Designing a nanobody against a DUF2190 family protein

The nanobody covers a patch of the DUF2190 family protein built mainly from two loops and the strands beside them. One loop is rich in threonine and serine, whose hydroxyl groups offer hydrogen bonds. The other carries acidic aspartates, an isoleucine, a proline and glycines that leave the backbone accessible.

Target sequence: MAAPNIVNVATITAKTDTLKLTGTSAVALLSNAASSGKVLKVNSLVVANIDGTSAATITVGIYPQDDIGGTPVLLASTISVPADASLVVIDKNMGLYLEEDTSIGVTASAADDLACTITYEELS

Starting nanobody: AVQLQASGGGFVQPGGSLRLSCAASGFTFSNHAMGWFRQAPGKEREFVSYIESIDGTTYYEDSVKGRFTISRDNSKNTVYLQMNSLRAEDTATYYCAALKRGSDYYDESYYGYWGQGTQVTVSS

Predicted starting complex, target first:
Amino acid sequence: MAAPNIVNVATITAKTDTLKLTGTSAVALLSNAASSGKVLKVNSLVVANIDGTSAATITVGIYPQDDIGGTPVLLASTISVPADASLVVIDKNMGLYLEEDTSIGVTASAADDLACTITYEELS
Amino acid sequence: AVQLQASGGGFVQPGGSLRLSCAASGFTFSNHAMGWFRQAPGKEREFVSYIESIDGTTYYEDSVKGRFTISRDNSKNTVYLQMNSLRAEDTATYYCAALKRGSDYYDESYYGYWGQGTQVTVSS
Repeated sequence: MAAPNIVNVATITAKTDTLKLTGTSAVALLSNAASSGKVLKVNSLVVANIDGTSAATITVGIYPQDDIGGTPVLLASTISVPADASLVVIDKNMGLYLEEDTSIGVTASAADDLACTITYEELS
Repeated sequence: AVQLQASGGGFVQPGGSLRLSCAASGFTFSNHAMGWFRQAPGKEREFVSYIESIDGTTYYEDSVKGRFTISRDNSKNTVYLQMNSLRAEDTATYYCAALKRGSDYYDESYYGYWGQGTQVTVSS
């Protein structure tokens, strides 16, 4: 674990990234590269179903390597997101950190229905 | 570590057939979309074929459609490319790759894990 000492954190950078899921295979949503010197503190992950007619499911996994490498441990498995609804999969109270060489991957059950918004802080 | 090992290339006469295999390890193969790309000498690497992980949806570059068939066997962690009716212009090094990010399956920059390639030569 290469987490910075809280007394010695030199930089905190707040970020929000978005990703529309256009396929049904797993893709990386957030990656922390090996030897990055950073810890990513994940504040929220919101999944919106932007299709007005059909529910779709979301699967969210924590991968033991960056860029969705290795075998994930699932944080959410095929959780339904109703049409025109959104689902909070990660909130601030969960205390989720991504250490070096780890990632969050997401999988939708249907193309083009779901969009992800993830907010996090880079600590270095 | 993620590894993709492509095999099955060789020399074949025009009109002949070859079956390429790509064995994968180091990630949950059944979660990842897979693609085949090819690069002829002096040319840029180009998209050949793609297969989704869950619903099995396939896409093909126009010049190979109807002649090439991509398939996968998740129990063997292997993706295949059956190449029929081969032509001289199919001569190239063929690479398998796993999608890591993004939505455009034809764009090689969205693929993060690459095999070393296998040579296909179509000559009379």

Residues are numbered sequentially along each chain, not by an antibody scheme. Of the nanobody's binding loops, CDR1 initially spans both target loops, CDR2 meets target Thr24 and Ser25, and CDR3 reaches target Thr22, Ala28 and Asp67. All structures and binding effects described here are computed, not measured. Each variant is made from the running best, at first the starting nanobody, and compared with it.

1. This variant swaps phenylalanine 27 to leucine in CDR1 and leucine 99 to phenylalanine in CDR3. Binder Phe27 only grazes target Gly70, while Leu99 lightly touches target Ala26, Val27 and Ile68. The pair is predicted to weaken binding. The model cannot place the variant reliably, so no new contacts explain the result. One or both original side chains may help shape the binding loops.

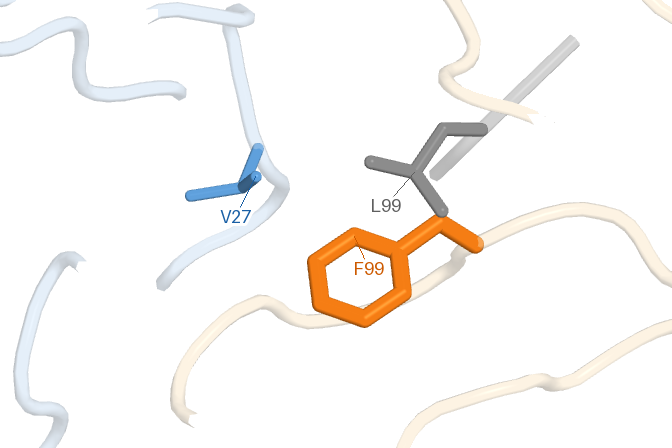
Leucine 99 to phenylalanine beside target Val27, with the old side chain in gray, the new one in orange and the target in blue. Throughout, dashed lines are the polar contacts of just the one model drawn; the text follows the consensus of the predictions, so the two can differ.

2. The swap is glycine 26 to glutamate, at a CDR1 position on the fringe of target Gln65 and Gly70. It is computed to be unfavorable, and no dependable bound structure emerges. Glycine allows backbone shapes that other residues resist, so replacing it may disturb the loop as it sits in this particular design.

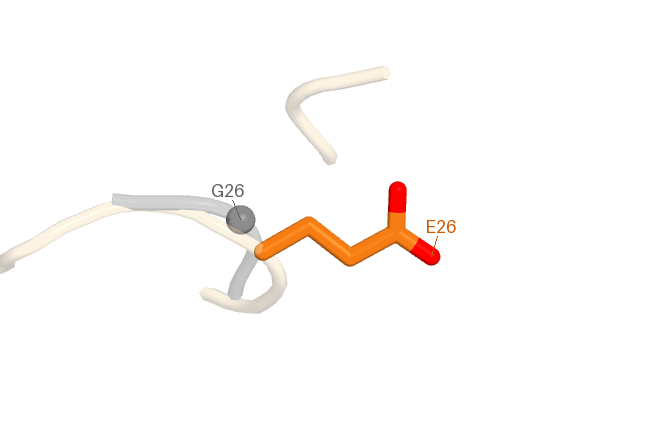
Glycine 26 to glutamate, overlaid on the earlier pose, with no target residue near enough to draw.

3. Glycine 26 to leucine is combined with threonine 28 to tyrosine, both in CDR1. Binder Gly26 skims target Gln65 and Gly70, whereas Thr28 hydrogen-bonds to the backbone of target Gly70 through its own backbone and its hydroxyl. By the model, this variant is less likely to bind. Its position on the target is uncertain. Tyrosine holds its hydroxyl much farther out than threonine and probably cannot make the same bond, although the leucine may also contribute.

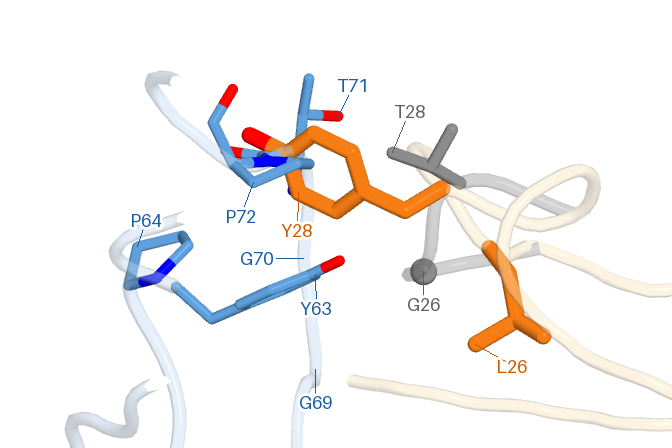
Threonine 28 to tyrosine and glycine 26 to leucine, overlaid on the earlier pose near target Tyr63 and Gly69 through Pro72.

4. The swaps are glutamate 52 to histidine in CDR2 and tyrosine 113 to lysine in CDR3. Binder Glu52 hydrogen-bonds to the backbone of target Thr24 and Ser25 and to the Ser25 hydroxyl. Binder Tyr113 lies loosely along target Asp66 through Gly69. Binding is predicted to weaken, and the model settles on no clear arrangement. A carboxylate can accept hydrogen bonds from several directions, a role histidine would likely fill poorly, but the two swaps cannot be separated.

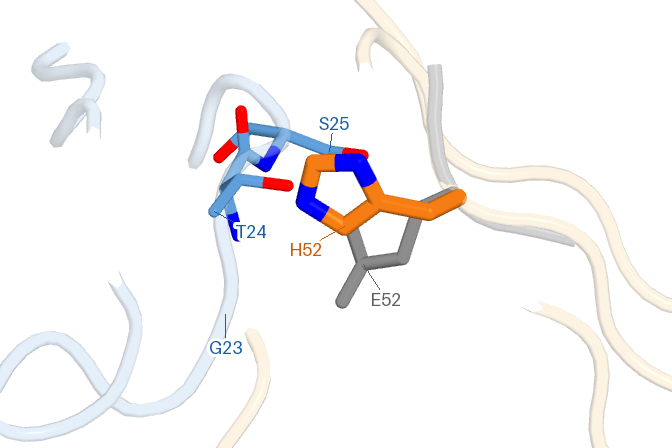
Glutamate 52 to histidine, overlaid on the earlier pose beside target Gly23, Thr24 and Ser25.

5. Threonine 28 to histidine in CDR1 accompanies glutamate 52 to serine in CDR2. The threonine bonds to target Gly70, and the glutamate to target Thr24 and Ser25. The combination is computed to be unfavorable. There is no trustworthy complex to inspect, but changing the hydrogen-bonding partners of both target loops at once plausibly loosens the fit.

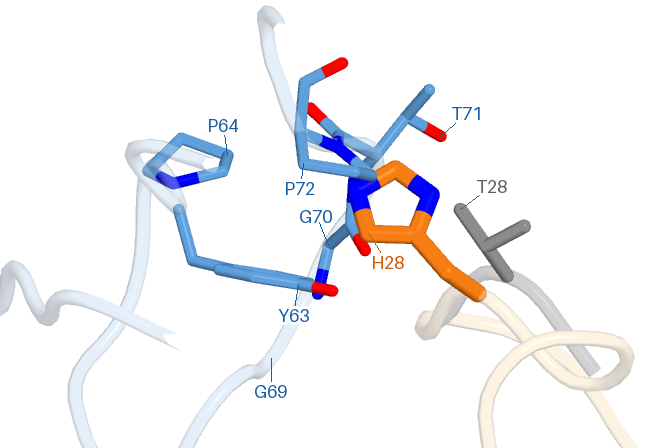
Threonine 28 to histidine, overlaid on the earlier pose near target Tyr63 and Gly69 through Pro72.

6. This variant takes isoleucine 54 to glycine in CDR2 and lysine 100 to phenylalanine in CDR3. Binder Ile54 brushes target Thr24 and Thr107. Binder Lys100 rests against target Asp67, forms a salt bridge with it, and pairs backbone to backbone with target Ala28. The swaps are predicted to weaken binding, and the new contacts cannot be assigned. A rigid ring may fit badly beside the aspartate, or the glycine may make CDR2 too flexible.

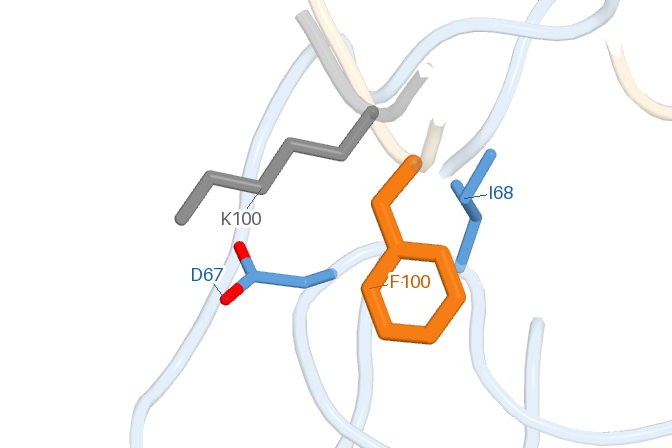
Lysine 100 to phenylalanine beside target Asp67 and Ile68.

7. Arginine 101 to leucine changes a CDR3 residue that forms a salt bridge with target Asp67. The model rates the variant less likely to bind and finds no convincing placement for it. Because this swap comes alone, the effect belongs to position 101. The likely cause is that leucine has no positive charge to offer the aspartate.

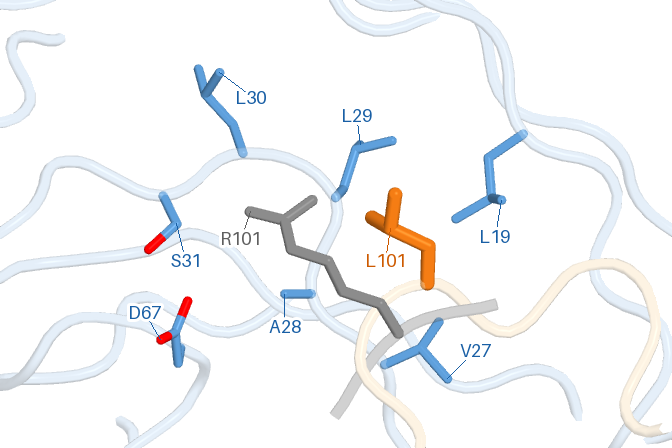
Arginine 101 to leucine, with target residues including Leu19, Val27, Ala28 and Asp67.

8. Lysine 100 to valine and serine 103 to alanine both fall in CDR3. The lysine has its salt bridge to target Asp67 and its backbone bond to target Ala28. The serine sits against target Thr22 and bonds to it through the binder backbone. This pair is predicted to strengthen binding and becomes the running best. Binder Val100 gives up the salt bridge but keeps the backbone bond and nestles against target Asp67 and Ile68, while Ala103 retains only a glancing contact with target Thr22. Compact nonpolar packing may suit this spot better than a long charged chain, though either swap could supply the gain.

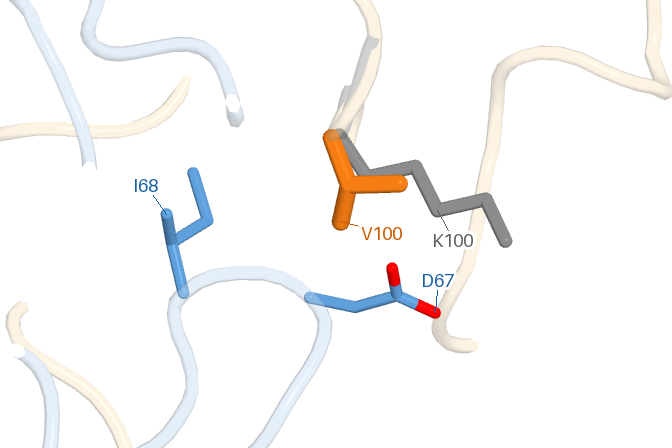
Lysine 100 to valine beside target Asp67 and Ile68.

9. Glycine 26 to glutamate is now made in the design carrying Val100 and Ala103, where this CDR1 glycine bonds backbone to backbone with target Gly70. The swap is computed to be favorable and is carried forward. Binder Glu26 has no lasting contact with the target, but the interface rearranges. Binder Asn31 trades its bond with target Ala26 for bonds to the backbone of target Ile68 and Gly70, and binder Glu52 settles against target Thr24. Binder His32 and Ala33 lose their hydrogen bonds to target Ile68 and Ser25, respectively. These contacts do not clearly explain the gain. The contrast with variant 2 suggests an indirect effect that depends on the rest of the binder.

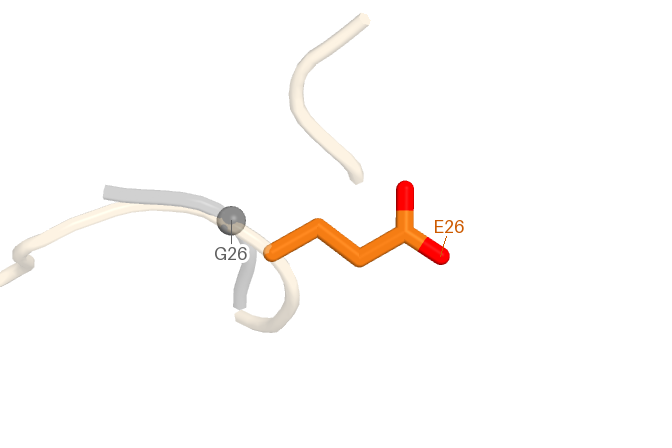
Glycine 26 to glutamate, with the earlier binder overlaid on the new pose and no target residue near enough to draw.

10. The swaps are asparagine 31 to arginine in CDR1 and serine 53 to asparagine in CDR2. Binder Asn31 bonds to the backbone of target Ile68 and Gly70, and Ser53 uses both its backbone and its hydroxyl to hold target Ser25. The variant is much less likely to bind, by the model, which yields no reliable structure for the complex. Arginine may be unable to reproduce the short polar contacts, or the larger residue at 53 may crowd the target loop.

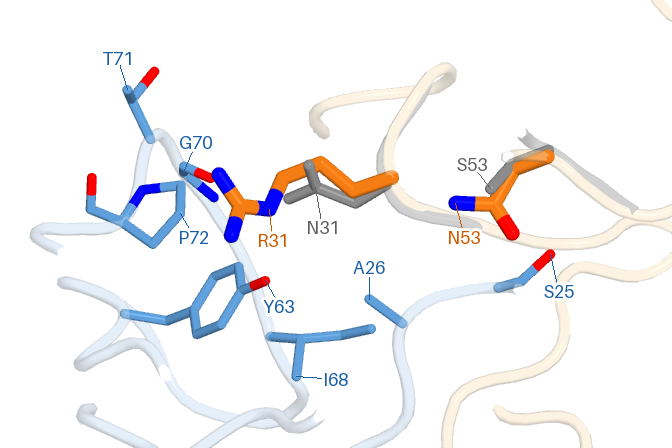
Asparagine 31 to arginine and serine 53 to asparagine, overlaid on the earlier pose near target Ser25, Ala26, Ile68, Gly70 and Pro72.

11. At the same positions, the swaps are asparagine 31 to phenylalanine and serine 53 to glycine. The old side chains again bond to target Ile68 and Gly70, and to target Ser25, respectively. Binding is predicted to strengthen, and both swaps join the running best. The nanobody shifts on the target. Its Phe31 lies against target Pro72 and pairs backbones with target Ala26, while Gly53 keeps the backbone bond to target Ser25. Binder Glu26 and Ala33 gain backbone bonds to target Gly70 and Ser25, respectively, and binder Phe27 meets target Gly69. In exchange, binder Thr28 loses its hydroxyl bond to target Gly70, and Glu52 its packing against target Thr24. Aromatic rings sit well on proline, which may explain the gain, but glycine could also make room for the shift.

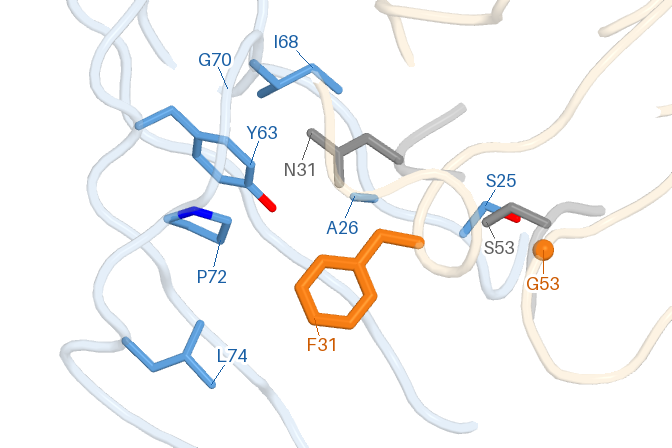
Asparagine 31 to phenylalanine and serine 53 to glycine, with target residues including Ser25, Ala26, Tyr63, Pro72 and Leu74.

12. Histidine 32 to phenylalanine alters a CDR1 residue that both leans on target Ile68 and hydrogen-bonds to its backbone. The swap is computed to be strongly unfavorable. The new ring still contacts the isoleucine but has no nitrogen to make the bond. Nearby, binder Glu26 loses its bond to target Gly70, and Phe27 its contact with target Gly69. Histidine's polar ring probably helps align this whole stretch of CDR1.

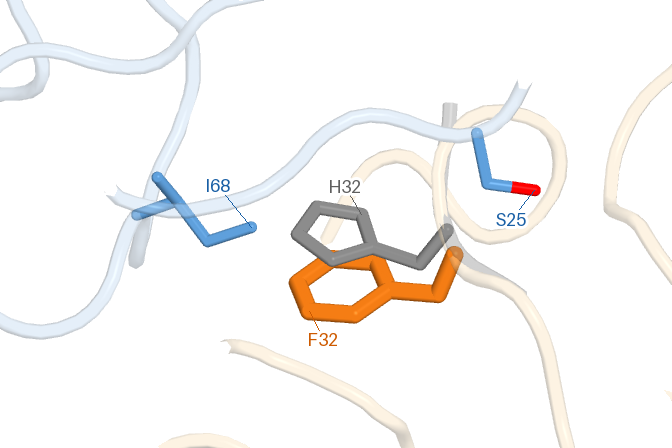
Histidine 32 to phenylalanine beside target Ser25 and Ile68.

13. Phenylalanine 27 to tryptophan enlarges the CDR1 ring that rests on target Gly69. This is predicted to weaken binding. The tryptophan only skims target Ile68, Gly70 and Thr71. Binder Glu26 loses its bond to target Gly70, and binder Tyr113 no longer presses against target Asp67. The larger ring seems unable to sit as closely on the glycine-rich turn.

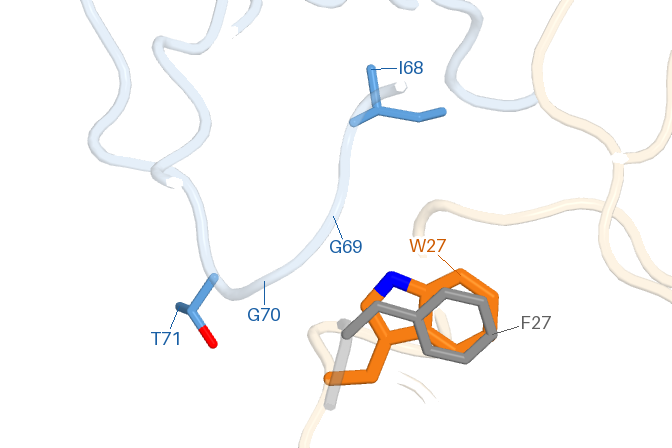
Phenylalanine 27 to tryptophan beside target Ile68, Gly69, Gly70 and Thr71.

14. Alanine 33 to threonine in CDR1 comes with arginine 101 to isoleucine in CDR3. The alanine's backbone bonds to target Ser25, and the arginine forms its salt bridge with target Asp67. The model makes this variant far less likely to bind. Binder Thr33 adds a side-chain bond to target Ser25, but Ile101 merely grazes target Val27. Binder Glu52 bonds to the target Thr24 side chain while releasing target Gly23 and the Ser25 backbone. Binder Ile54 and Tyr105 gain contact with target Thr107 and Gly23, respectively, and Phe27 leaves target Gly69. Taken with variant 7, the lost salt bridge is the likeliest cause, and the added contacts evidently do not compensate.

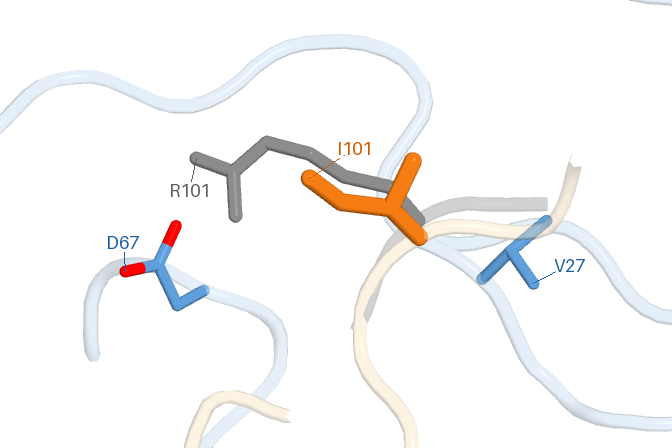
Arginine 101 to isoleucine beside target Val27 and Asp67.

15. Within CDR1, phenylalanine 27 to tyrosine is paired with histidine 32 to isoleucine. The phenylalanine covers target Gly69, and the histidine touches and bonds to target Ile68. Binding is predicted to weaken sharply. Binder Tyr27 makes only faint contact with target Asp67 through Gly69, and Ile32 meets target Ile68 without a hydrogen bond. CDR3 gains some packing, but binder Glu26 loses its bond to target Gly70 and Phe31 comes off target Pro72. As in variant 12, a nonpolar residue at 32 appears insufficient, though the tyrosine may share the responsibility.

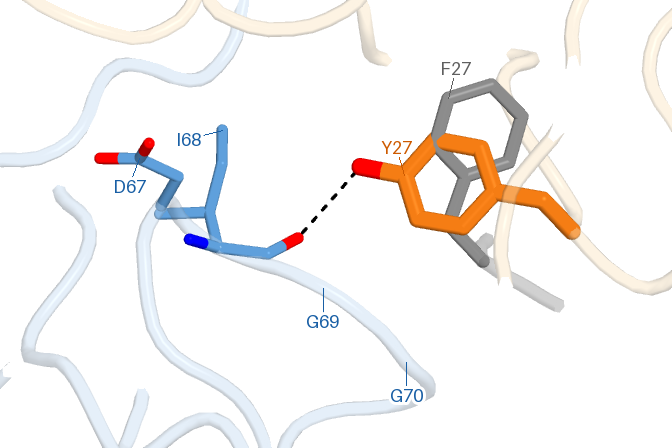
Phenylalanine 27 to tyrosine beside target Asp67, Ile68, Gly69 and Gly70.

16. Valine 100 to lysine and alanine 103 to serine restore the starting CDR3. In the running best, Val100 contacts target Asp67 and pairs backbones with target Ala28, while the Ala103 backbone bonds to target Thr22. The reversal is computed to be highly unfavorable. Lysine regains its salt bridge to target Asp67, and serine adds a hydrogen bond and packing at target Thr22, while binder Phe27 loses its hold on target Gly69. The contacts explain this poorly. Polar groups must shed water to bind, and these may not repay that cost, which would agree with variant 8.

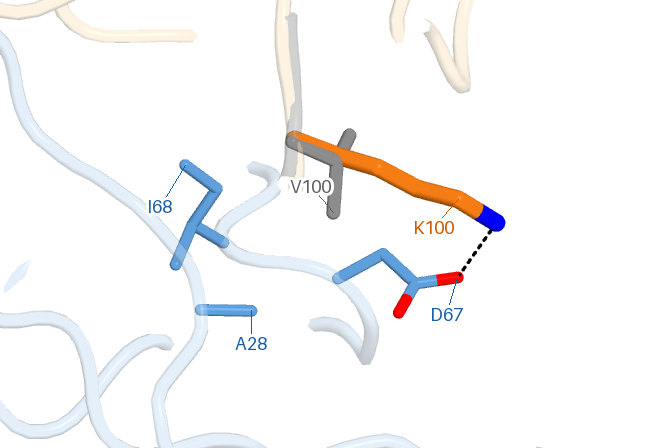
Valine 100 to lysine beside target Ala28, Asp67 and Ile68.

17. This variant combines glutamate 52 to serine in CDR2 with valine 100 to isoleucine in CDR3. The glutamate lies against target Gly23 and bonds to target Thr24 and Ser25, and the valine meets target Ala28 and Asp67. The swaps are predicted to weaken binding greatly. Binder Ile100 preserves the valine's contacts and adds target Ile68, but Ser52 scarcely reaches target Thr24 and Ser25. Binder Ala103 gains packing at target Thr22, while Ala33 loses its bond to target Ser25 and Phe27 its contact with target Gly69. Losing the carboxylate is the more plausible cause, consistent with variants 4 and 5, although position 52 is never changed alone.

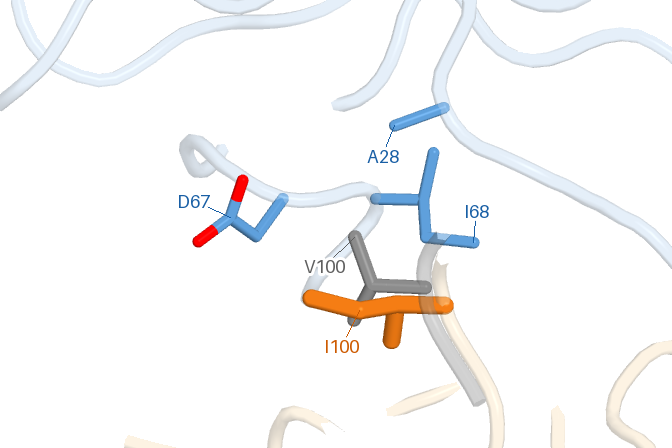
Valine 100 to isoleucine beside target Ala28, Asp67 and Ile68.

The best design overall is variant 11. It carries glycine 26 to glutamate, asparagine 31 to phenylalanine, serine 53 to glycine, lysine 100 to valine and serine 103 to alanine. By the model, it is far more likely to bind than the starting nanobody, although confidence in its predicted interface is only moderate.

Final nanobody: AVQLQASGGGFVQPGGSLRLSCAASEFTFSFHAMGWFRQAPGKEREFVSYIEGIDGTTYYEDSVKGRFTISRDNSKNTVYLQMNSLRAEDTATYYCAALVRGADYYDESYYGYWGQGTQVTVSS

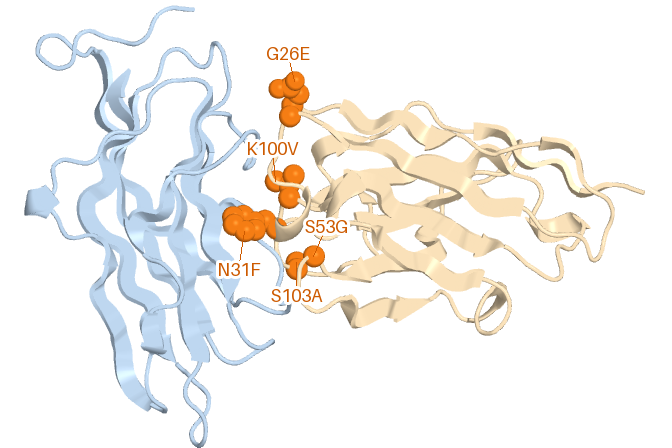
The whole final complex, with the target in pale blue, the binder in pale orange and the side chains that differ from the start as orange spheres.

The predictions favor a binder that brings its backbone close to this target. Binder Glu26 and Thr28 bond through their backbones to target Gly70, as do Phe31 to target Ala26, Ala33 and Gly53 to target Ser25, Val100 to target Ala28, and Ala103 to target Thr22.

Among binder side chains, single swaps give the clearest support to a positive arginine at 101 for target Asp67, a hydrogen-bonding histidine at 32 for target Ile68, and a phenylalanine-sized ring at 27 for target Gly69. Paired swaps suggest a carboxylate at 52 facing target Thr24 and Ser25, an aromatic ring at 31 over target Pro72 together with glycine at 53, and compact nonpolar residues at 100 and 103. Binder Asp55 also bonds to target Thr24, and Tyr113 to the backbone of target Asp66 and Asp67, though neither is tested alone. Glutamate at 26 is favored only after the CDR3 swaps.

The predictions argue against making binder positions 32 or 101 nonpolar, enlarging the ring at 27, or shortening the side chain at 52. They also give no assurance that an added salt bridge or hydrogen bond helps, so each swap is best judged in the design that will carry it.